# Side-chain chemistry of a minibinder for a sigma-70 factor

A protein surface that mixes oily side chains with charged ones poses a chemical problem: a partner must exclude water from the former without stranding the latter. The target here, the DNA-directed RNA polymerase sigma-70 factor from the PVC group, presented such a surface to a 76-residue minibinder.

Target sequence: MTSHETRAAQIFLSHHDFVKGVALKYAPWPGLMDDITQQTFLEFIRKEDRWELEKDLRPLLATMTRHVAMRLWRERTREKPEVVQKLAEHIRQLAEEQDVAPRYETEVVILRDCLQKLPEKSRELVQLYYYHDVGTPEIAGQMEMKADTVCRALSRVRDKLRECIQRQIQKGGDAAYA

Starting binder: MKEVVRRNIGKGIIVDELLGPGSPEQKEERKALIKQAGDEVIEIVDANPDPTEEEVEMLVFDRVDELSDAWEAANS

This is the structural model for those sequences.
């Protein structure tokens, strides 16, 4: 390694947590975050002779991290590239606004909004069944419902959430989906 | 912080159930793995007295991704 390469590696290591933080915004699952971080390091080192190492490198590293993320997203889900491109573009727009909550999967962010639109009873079902892992017989007792009624209510909640999520995805991108 | 874990695990389960690939049986297997990730993150949270909500969410997604990748490798 040249002296400049050694210095570049040391500077990247000092920004490792910053790069991971940026990668987290563009990777909906943490395994992708590690891949993005590693590939960003490799790209930074391969091109080390192009960087002015005395400058604040955070803007460069953020841009490089975003570029790597979009490439890995495309590679991992290539059979549906149009949908993936729209999701990645949406995530990129959220990250550029800088105050995006740490939601790394577009569907999870959309789900939060859809959950807020549910009636209070439906949100209570979600909290008991999905958040607290309460079985349907116990939910039935707590909410004074029959167990069969709880199952049907959950099915209706799932249908409403699916429809809401699909509408939001369609608004965020082209409707051409195979 | 345990409630943050529960909410993020629950959202992960909902997304996988509604939009995830595979058969109903494969979804039940992933649901069990997502719940396991939640239990493991709760243990980490109990051992780390002051994680932020962002750190807890990252831990959940880290563990869910690790288990999902292992499941996909076993079922590919």
């Amino acid at each position: 390694m040249t002296s400049h390469e050694t210095r570049a590696a040391q500077i990247f290591l000092s920004h490792h947590d910053f790069v991971k933080g940026v990668a987290l915004k563009y990777a909906p699952w943490p395994g992708l975050m590690d891949d993005i971080t590693q590939q960003t390091f490799l790209e930074f080192i391969r091109k080390e002779d192009r960087w002015e190492l005395e400058k604040d490198l955070r803007p460069l590293l953020a841009t490089m991290t975003r570029h790597v993320a979009m490439r890995l997203w495309r590679e991992r889900t290539r059979e549906k590239p149009e949908v993936v491109q729209k999701l990645a573009e949406h995530i990129r727009q959220l990250a550029e606004e800088q105050d995006v909550a740490p939601r790394y999967e577009t569907e999870v962010v959309i789900l939060r909004d859809c959950l807020q639109k549910l009636p209070e009873k439906s949100r209570e079902l979600v909290q008991l069944y999905y958040y607290h892992d309460v079985g349907t017989p116990e939910i039935a007792g707590q909410m004074e419902m029959k167990a069969d009624t709880v199952c049907r209510a959950l099915s209706r909640v799932r249908d409403k959430l699916r429809e809401c999520i699909q509408r939001q995805i369609q608004k965020g991108g082209d409707a051409a989906y195979a | 912080m345990k409630e943050v874990v529960r909410r993020n695990i629950g959202k992960g389960i909902i997304v996988d159930e509604l939009l995830g690939p595979g058969s109903p049986e494969q979804k039940e297997e992933r649901k069990a793995l997502i719940k396991q990730a939640g239990d493991e993150v709760i243990e980490i949270v109990d051992a780390n007295p002051d994680p932020t909500e962002e750190e807890v969410e990252m831990l959940v997604f880290d563990r869910v991704d690790e288990l999902s990748d292992a499941w996909e490798a076993a079922n590919s």

All structures and binding outcomes below were predicted by computer, and none was measured. Each step made one or more replacements in the incumbent, the best design up to that point.

## Helix 1 and the edge of helix 3

The first step introduced Lys11Leu/Pro51Ile, in helix 1 and a loop respectively, into a starting binder that could not be placed reliably on the target. The variant was predicted to outperform it by a wide margin and became the incumbent. Leu11 nestled among target Val108, Leu111, Arg112 and Tyr131, while Ile51 made no lasting contact. Leucine probably suited this largely nonpolar patch better than lysine, although neither replacement was tested alone.

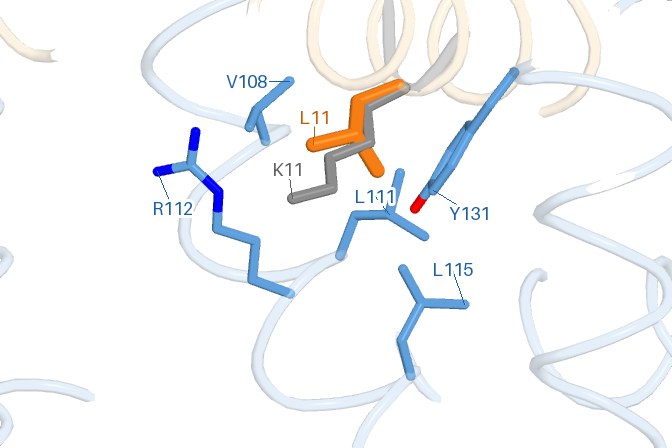
Lys11Leu among target Val108, Leu111, Arg112 and Tyr131, with the old binder overlaid on the new pose (old side chain gray, new orange, target residues blue). Throughout, dashed lines are the polar contacts of just the one model drawn; the description keeps to bonds found in a majority of the models.

Met58Glu changed a helix 3 residue that rested against target His67. Computed binding was essentially unaltered, so methionine stayed. The glutamate hydrogen-bonded to target His67 and formed a salt bridge with Arg71, gains that may only have repaid the cost of stripping water from its charge.

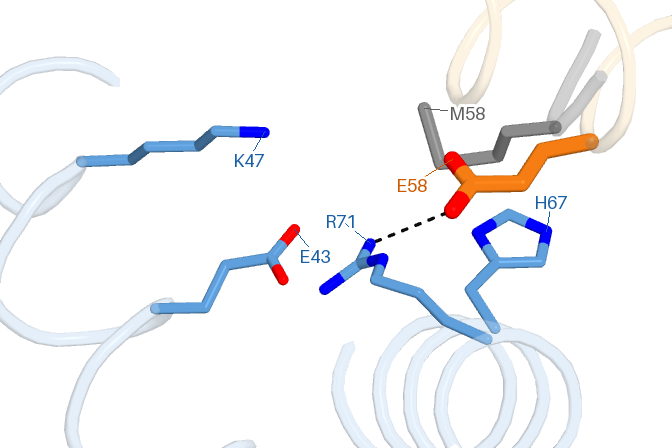
Met58Glu with target His67 and Arg71.

Met58Arg put the opposite charge at the same position. This binder was predicted to underperform the incumbent. It shifted, Arg58 paired with target Glu105, and binder Glu54 and Leu19 lost target Arg71 and Ile165, respectively. A positive charge may have been unwelcome near Arg71.

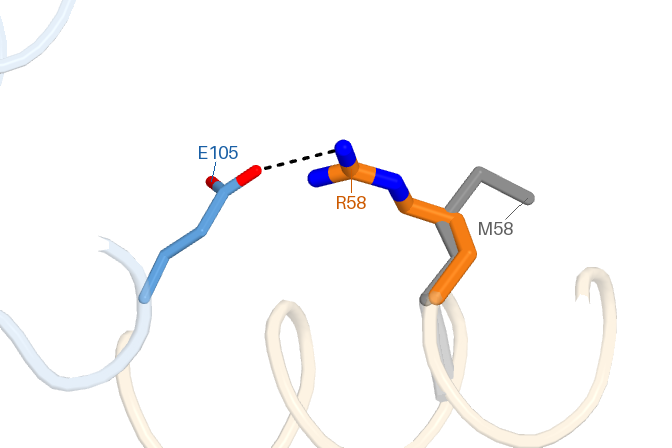
Met58Arg with target Glu105, the old binder overlaid on the new pose.

In helix 1, Gly12Ile replaced a residue that only grazed target Tyr104 and Val108. Grafting it onto the incumbent improved the modelled grip, and it was carried forward. Ile12 lay against Tyr104, plausibly filling space that glycine had left empty. Binder Ser68 and Glu72 also engaged target Arg103, although some contacts elsewhere lapsed.

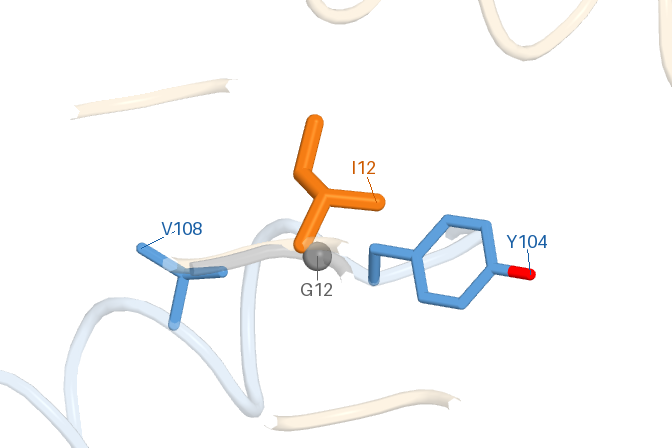
Gly12Ile with target Tyr104 and Val108.

## Around target Tyr104 and Arg112

Phe61Leu shrank a helix 3 side chain that touched target Tyr104, Glu105 and Val108. The variant was expected to bind less strongly. In a shifted pose, leucine reached target Pro102 but lost Val108, and binder Asp65 parted from target Arg66. The broad ring apparently fitted this surface better.

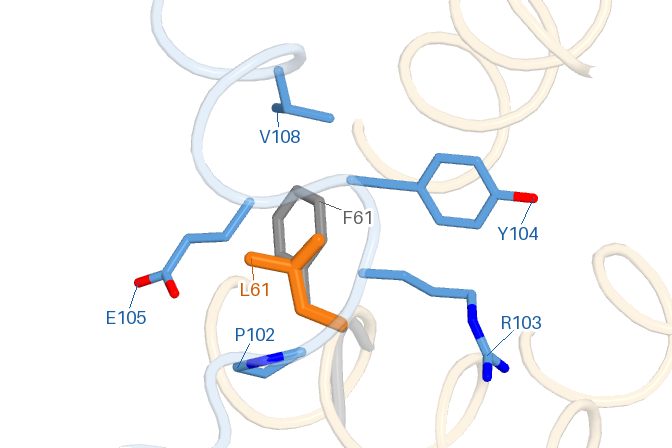
Phe61Leu with target Pro102, Tyr104, Glu105 and Val108, the old binder overlaid on the new pose.

The next step assessed Asn8Arg, at a helix 1 residue hydrogen-bonded to target Arg112. The prediction fell far below the incumbent. The hydrogen bond was gone and Arg8 sat close to Arg112, so repulsion between like charges was the likely cause.

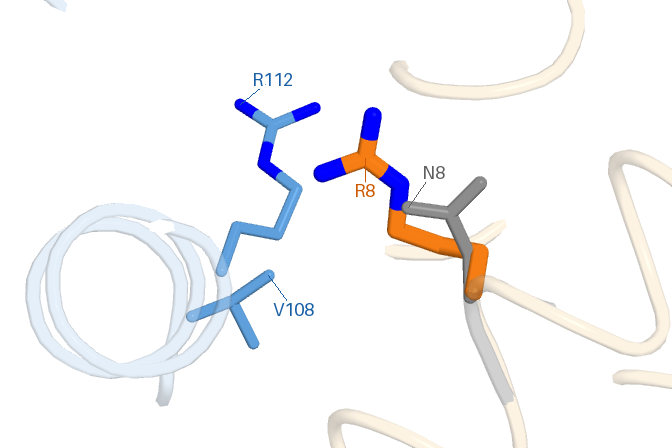
Asn8Arg with target Val108 and Arg112, the old binder overlaid on the new pose.

Val15Leu/Asp62Lys altered a helix 1 valine set among target Tyr104, Glu107, Val108 and Leu111, and a helix 3 aspartate against target His67. Computed binding was weaker. Leu15 kept the same neighbours, Lys62 found no stable partner, and the binder moved, drawing its Phe61 and Val64 off target Tyr104. Either the added bulk or the reversed charge could have been responsible.

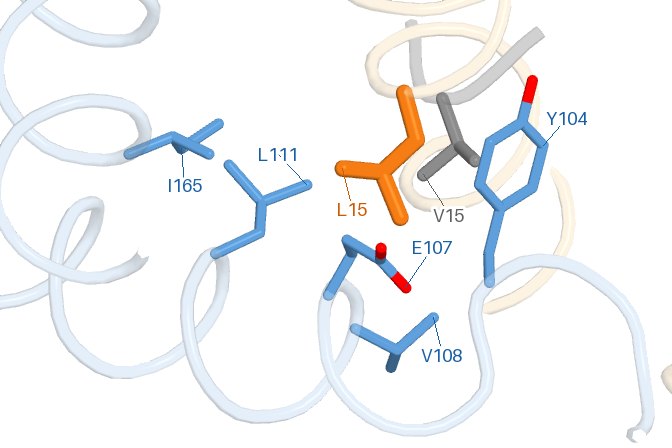
Val15Leu with target Tyr104, Glu107, Val108 and Leu111.

Phe61Arg returned to the ring lying against target Tyr104, Glu105 and Val108. The binder carrying it was predicted to trail the incumbent. Arginine retained only Glu105, and as the pose moved, binder Val64 and Asp65 also lost contacts. As with leucine, the loss of the aromatic surface seemed the likeliest reason.

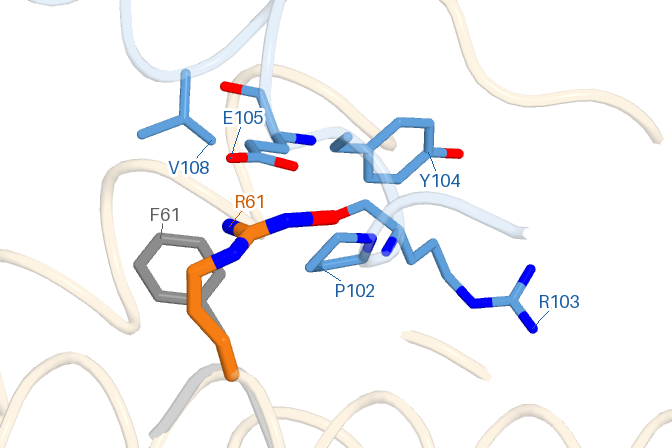
Phe61Arg with target Tyr104, Glu105 and Val108, the old binder overlaid on the new pose.

## Around target Tyr130 and His67

Glu17Gln neutralized a helix 1 residue that formed a salt bridge with target Arg158 and leaned on Tyr130, hydrogen-bonding to it. The replacement left the predicted grip about the same and was not kept. Gln17 had no persistent contact, suggesting that the glutamate's interactions brought little net benefit.

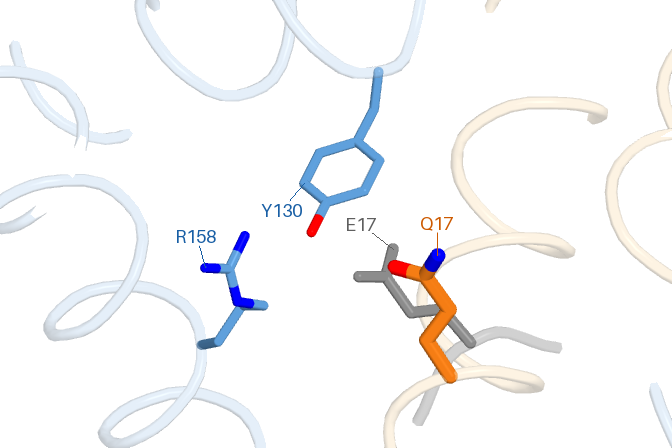
Glu17Gln with target Tyr130 and Arg158.

Ile14Tyr/Met58Glu changed a helix 1 isoleucine touching target Leu111 and Tyr130, along with the methionine beside target His67. The variant was expected to bind far less strongly, and no dependable pose emerged. Because Met58Glu alone had been neutral in an earlier incumbent, suspicion fell on the tyrosine, which was perhaps too large for the space.

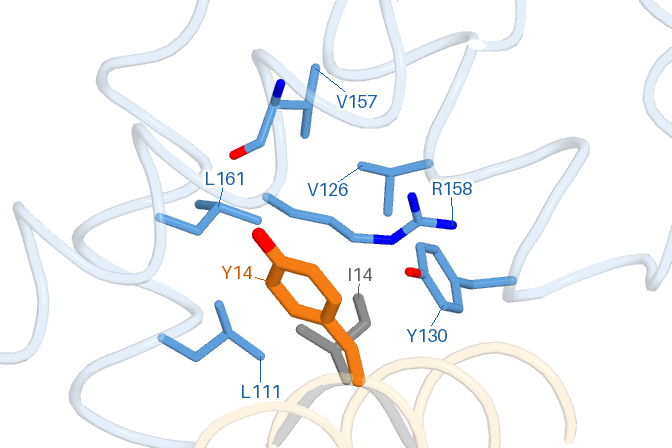
Ile14Tyr with target Leu111, Val126, Tyr130 and Leu161, the variant overlaid on the earlier design's pose.

Gly10Tyr/Met58Trp enlarged both a helix 1 glycine that skimmed target Tyr130 and Tyr131 and the same methionine. In the prediction, this binder underperformed the incumbent. Tyr10 lay against both target tyrosines and hydrogen-bonded to Gln127, but Trp58 merely brushed target Arg92. In the altered pose, binder Arg7 and Leu11 lost target Tyr131, and binder Glu3 lost target His132. Either large ring might have displaced the binder.

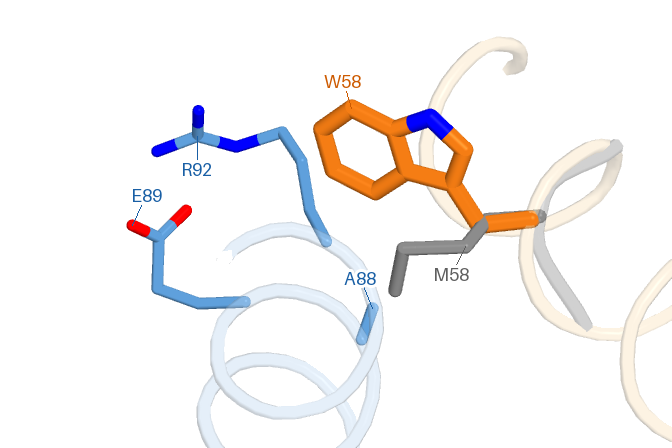
Met58Trp with target Ala88, Glu89 and Arg92, the old binder overlaid on the new pose.

## The far end of helix 3 and the Tyr131 patch

Asp65Ser/Asp69Ser removed helix 3 charges that both paired with target Arg103, with Asp65 also reaching target Arg66. Computed binding was about unaltered, and the incumbent stood. Ser65 still rested on Arg103 and Ser69 just reached it. The lost salt bridges may have been worth little, as is common for those exposed to water.

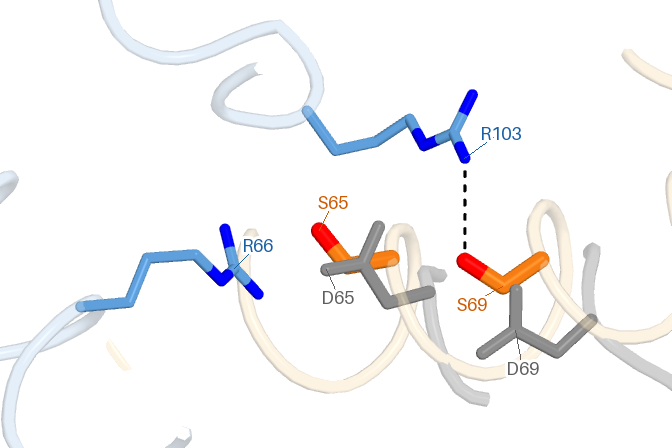
Asp65Ser/Asp69Ser with target Arg66 and Arg103.

Val64Leu lengthened a helix 3 side chain in contact with target Tyr104. The resulting binder was predicted to fall short of the incumbent. Leu64 still touched Tyr104, while binder Asp65 no longer lay against target Arg103 and binder Glu54 regained a salt bridge to target Arg71. These contacts did not clearly explain the decline.

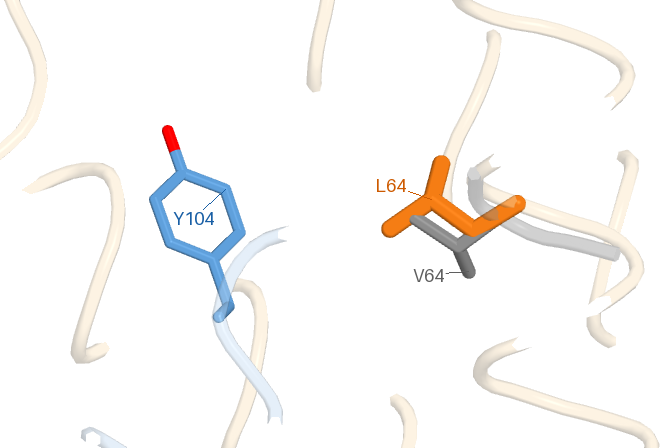
Val64Leu with target Tyr104, the old binder overlaid on the new pose.

Arg6Trp/Lys35Arg replaced a helix 1 arginine at the fringe of target Tyr131 and His132, and a helix 2 lysine paired with target Asp133. Adding both left the modelled grip much as it was, and neither was retained. Trp6 settled against His132 and Arg35 preserved the salt bridge, suggesting a tolerant rim.

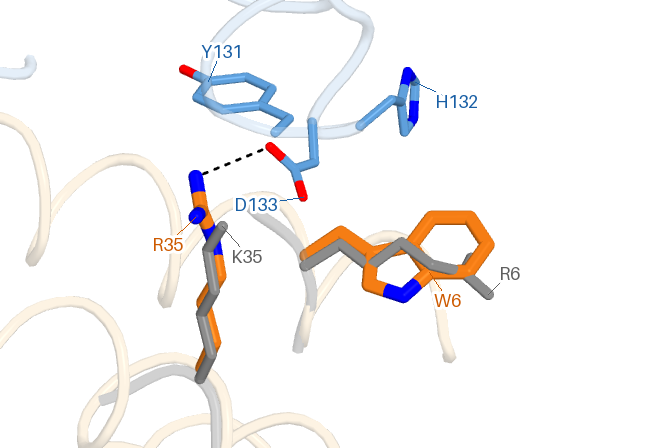
Arg6Trp/Lys35Arg with target Tyr131, His132 and Asp133.

Leu11Met/Glu55Pro changed the leucine amid target Val108, Leu111, Arg112 and Tyr131, plus a helix 3 glutamate with no regular partner. The variant was expected to bind about as strongly and was set aside. Although the pose shifted, Met11 kept those neighbours and added target Leu115, while Pro55 remained unengaged. Methionine could apparently fill the same nonpolar role as leucine.

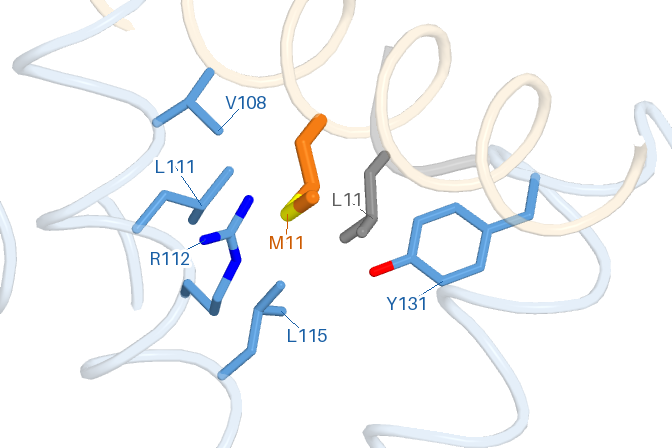
Leu11Met with target Val108, Leu111, Arg112, Leu115 and Tyr131.

Asp65Asn neutralized the aspartate bridging target Arg66 and Arg103. The binder was predicted to perform like the incumbent, which stayed. Asn65 hydrogen-bonded to target Glu105 instead. Binder Ser68 and Glu72 let go of target Arg103, while binder Glu54 and Glu55 gained salt bridges, again suggesting that this polar network could rearrange at little cost.

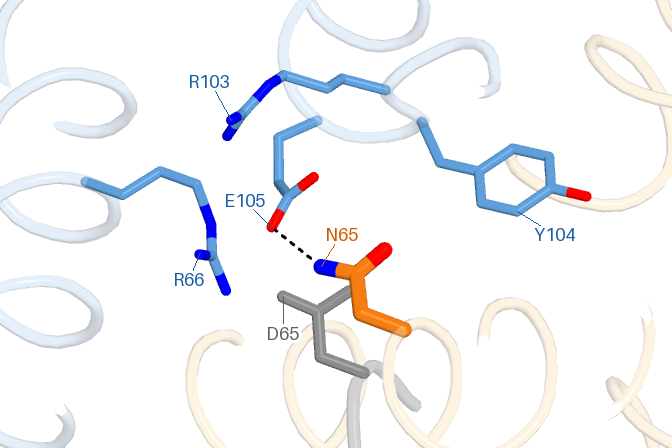
Asp65Asn with target Arg66, Arg103 and Glu105.

## The interface as a whole

The best design overall carried Lys11Leu/Gly12Ile/Pro51Ile. It had a confidently modelled interface and was predicted to bind far better than the start.

Final binder: MKEVVRRNIGLIIIVDELLGPGSPEQKEERKALIKQAGDEVIEIVDANPDITEEEVEMLVFDRVDELSDAWEAANS

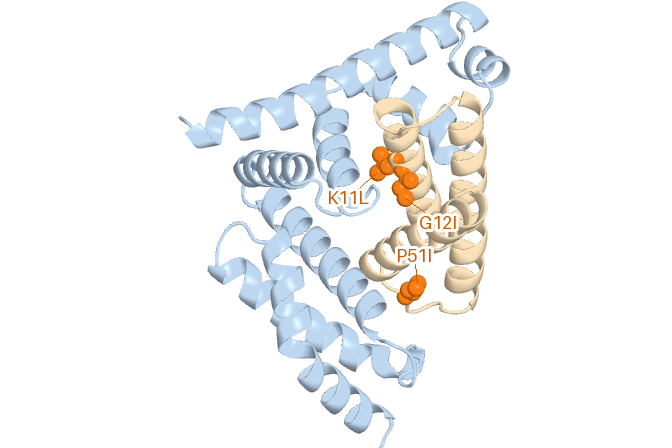
The final complex, with the target pale blue, the binder pale orange and the side chains of Lys11Leu/Gly12Ile/Pro51Ile as orange spheres.

The predictions favored a nonpolar face on binder helix 1, set against target Tyr104, Val108, Leu111, Tyr130 and Tyr131. That meant leucine or methionine at position 11, isoleucine at 12 and, on the evidence of paired replacements, isoleucine at 14 and valine at 15. They also favored a neutral hydrogen-bonding asparagine at binder position 8, facing target Arg112, and an aromatic Phe61 and compact Val64 on helix 3, against target Tyr104.

The binder's salt bridges from positions 17, 65 and 69 appeared dispensable. The predictions argued against arginine at binder positions 8 and 58, near the target's own arginines, against giving up the ring at 61, and against leucine at 64. Less certainly, they discouraged lysine at 62 and large rings at 10, 14 and 58.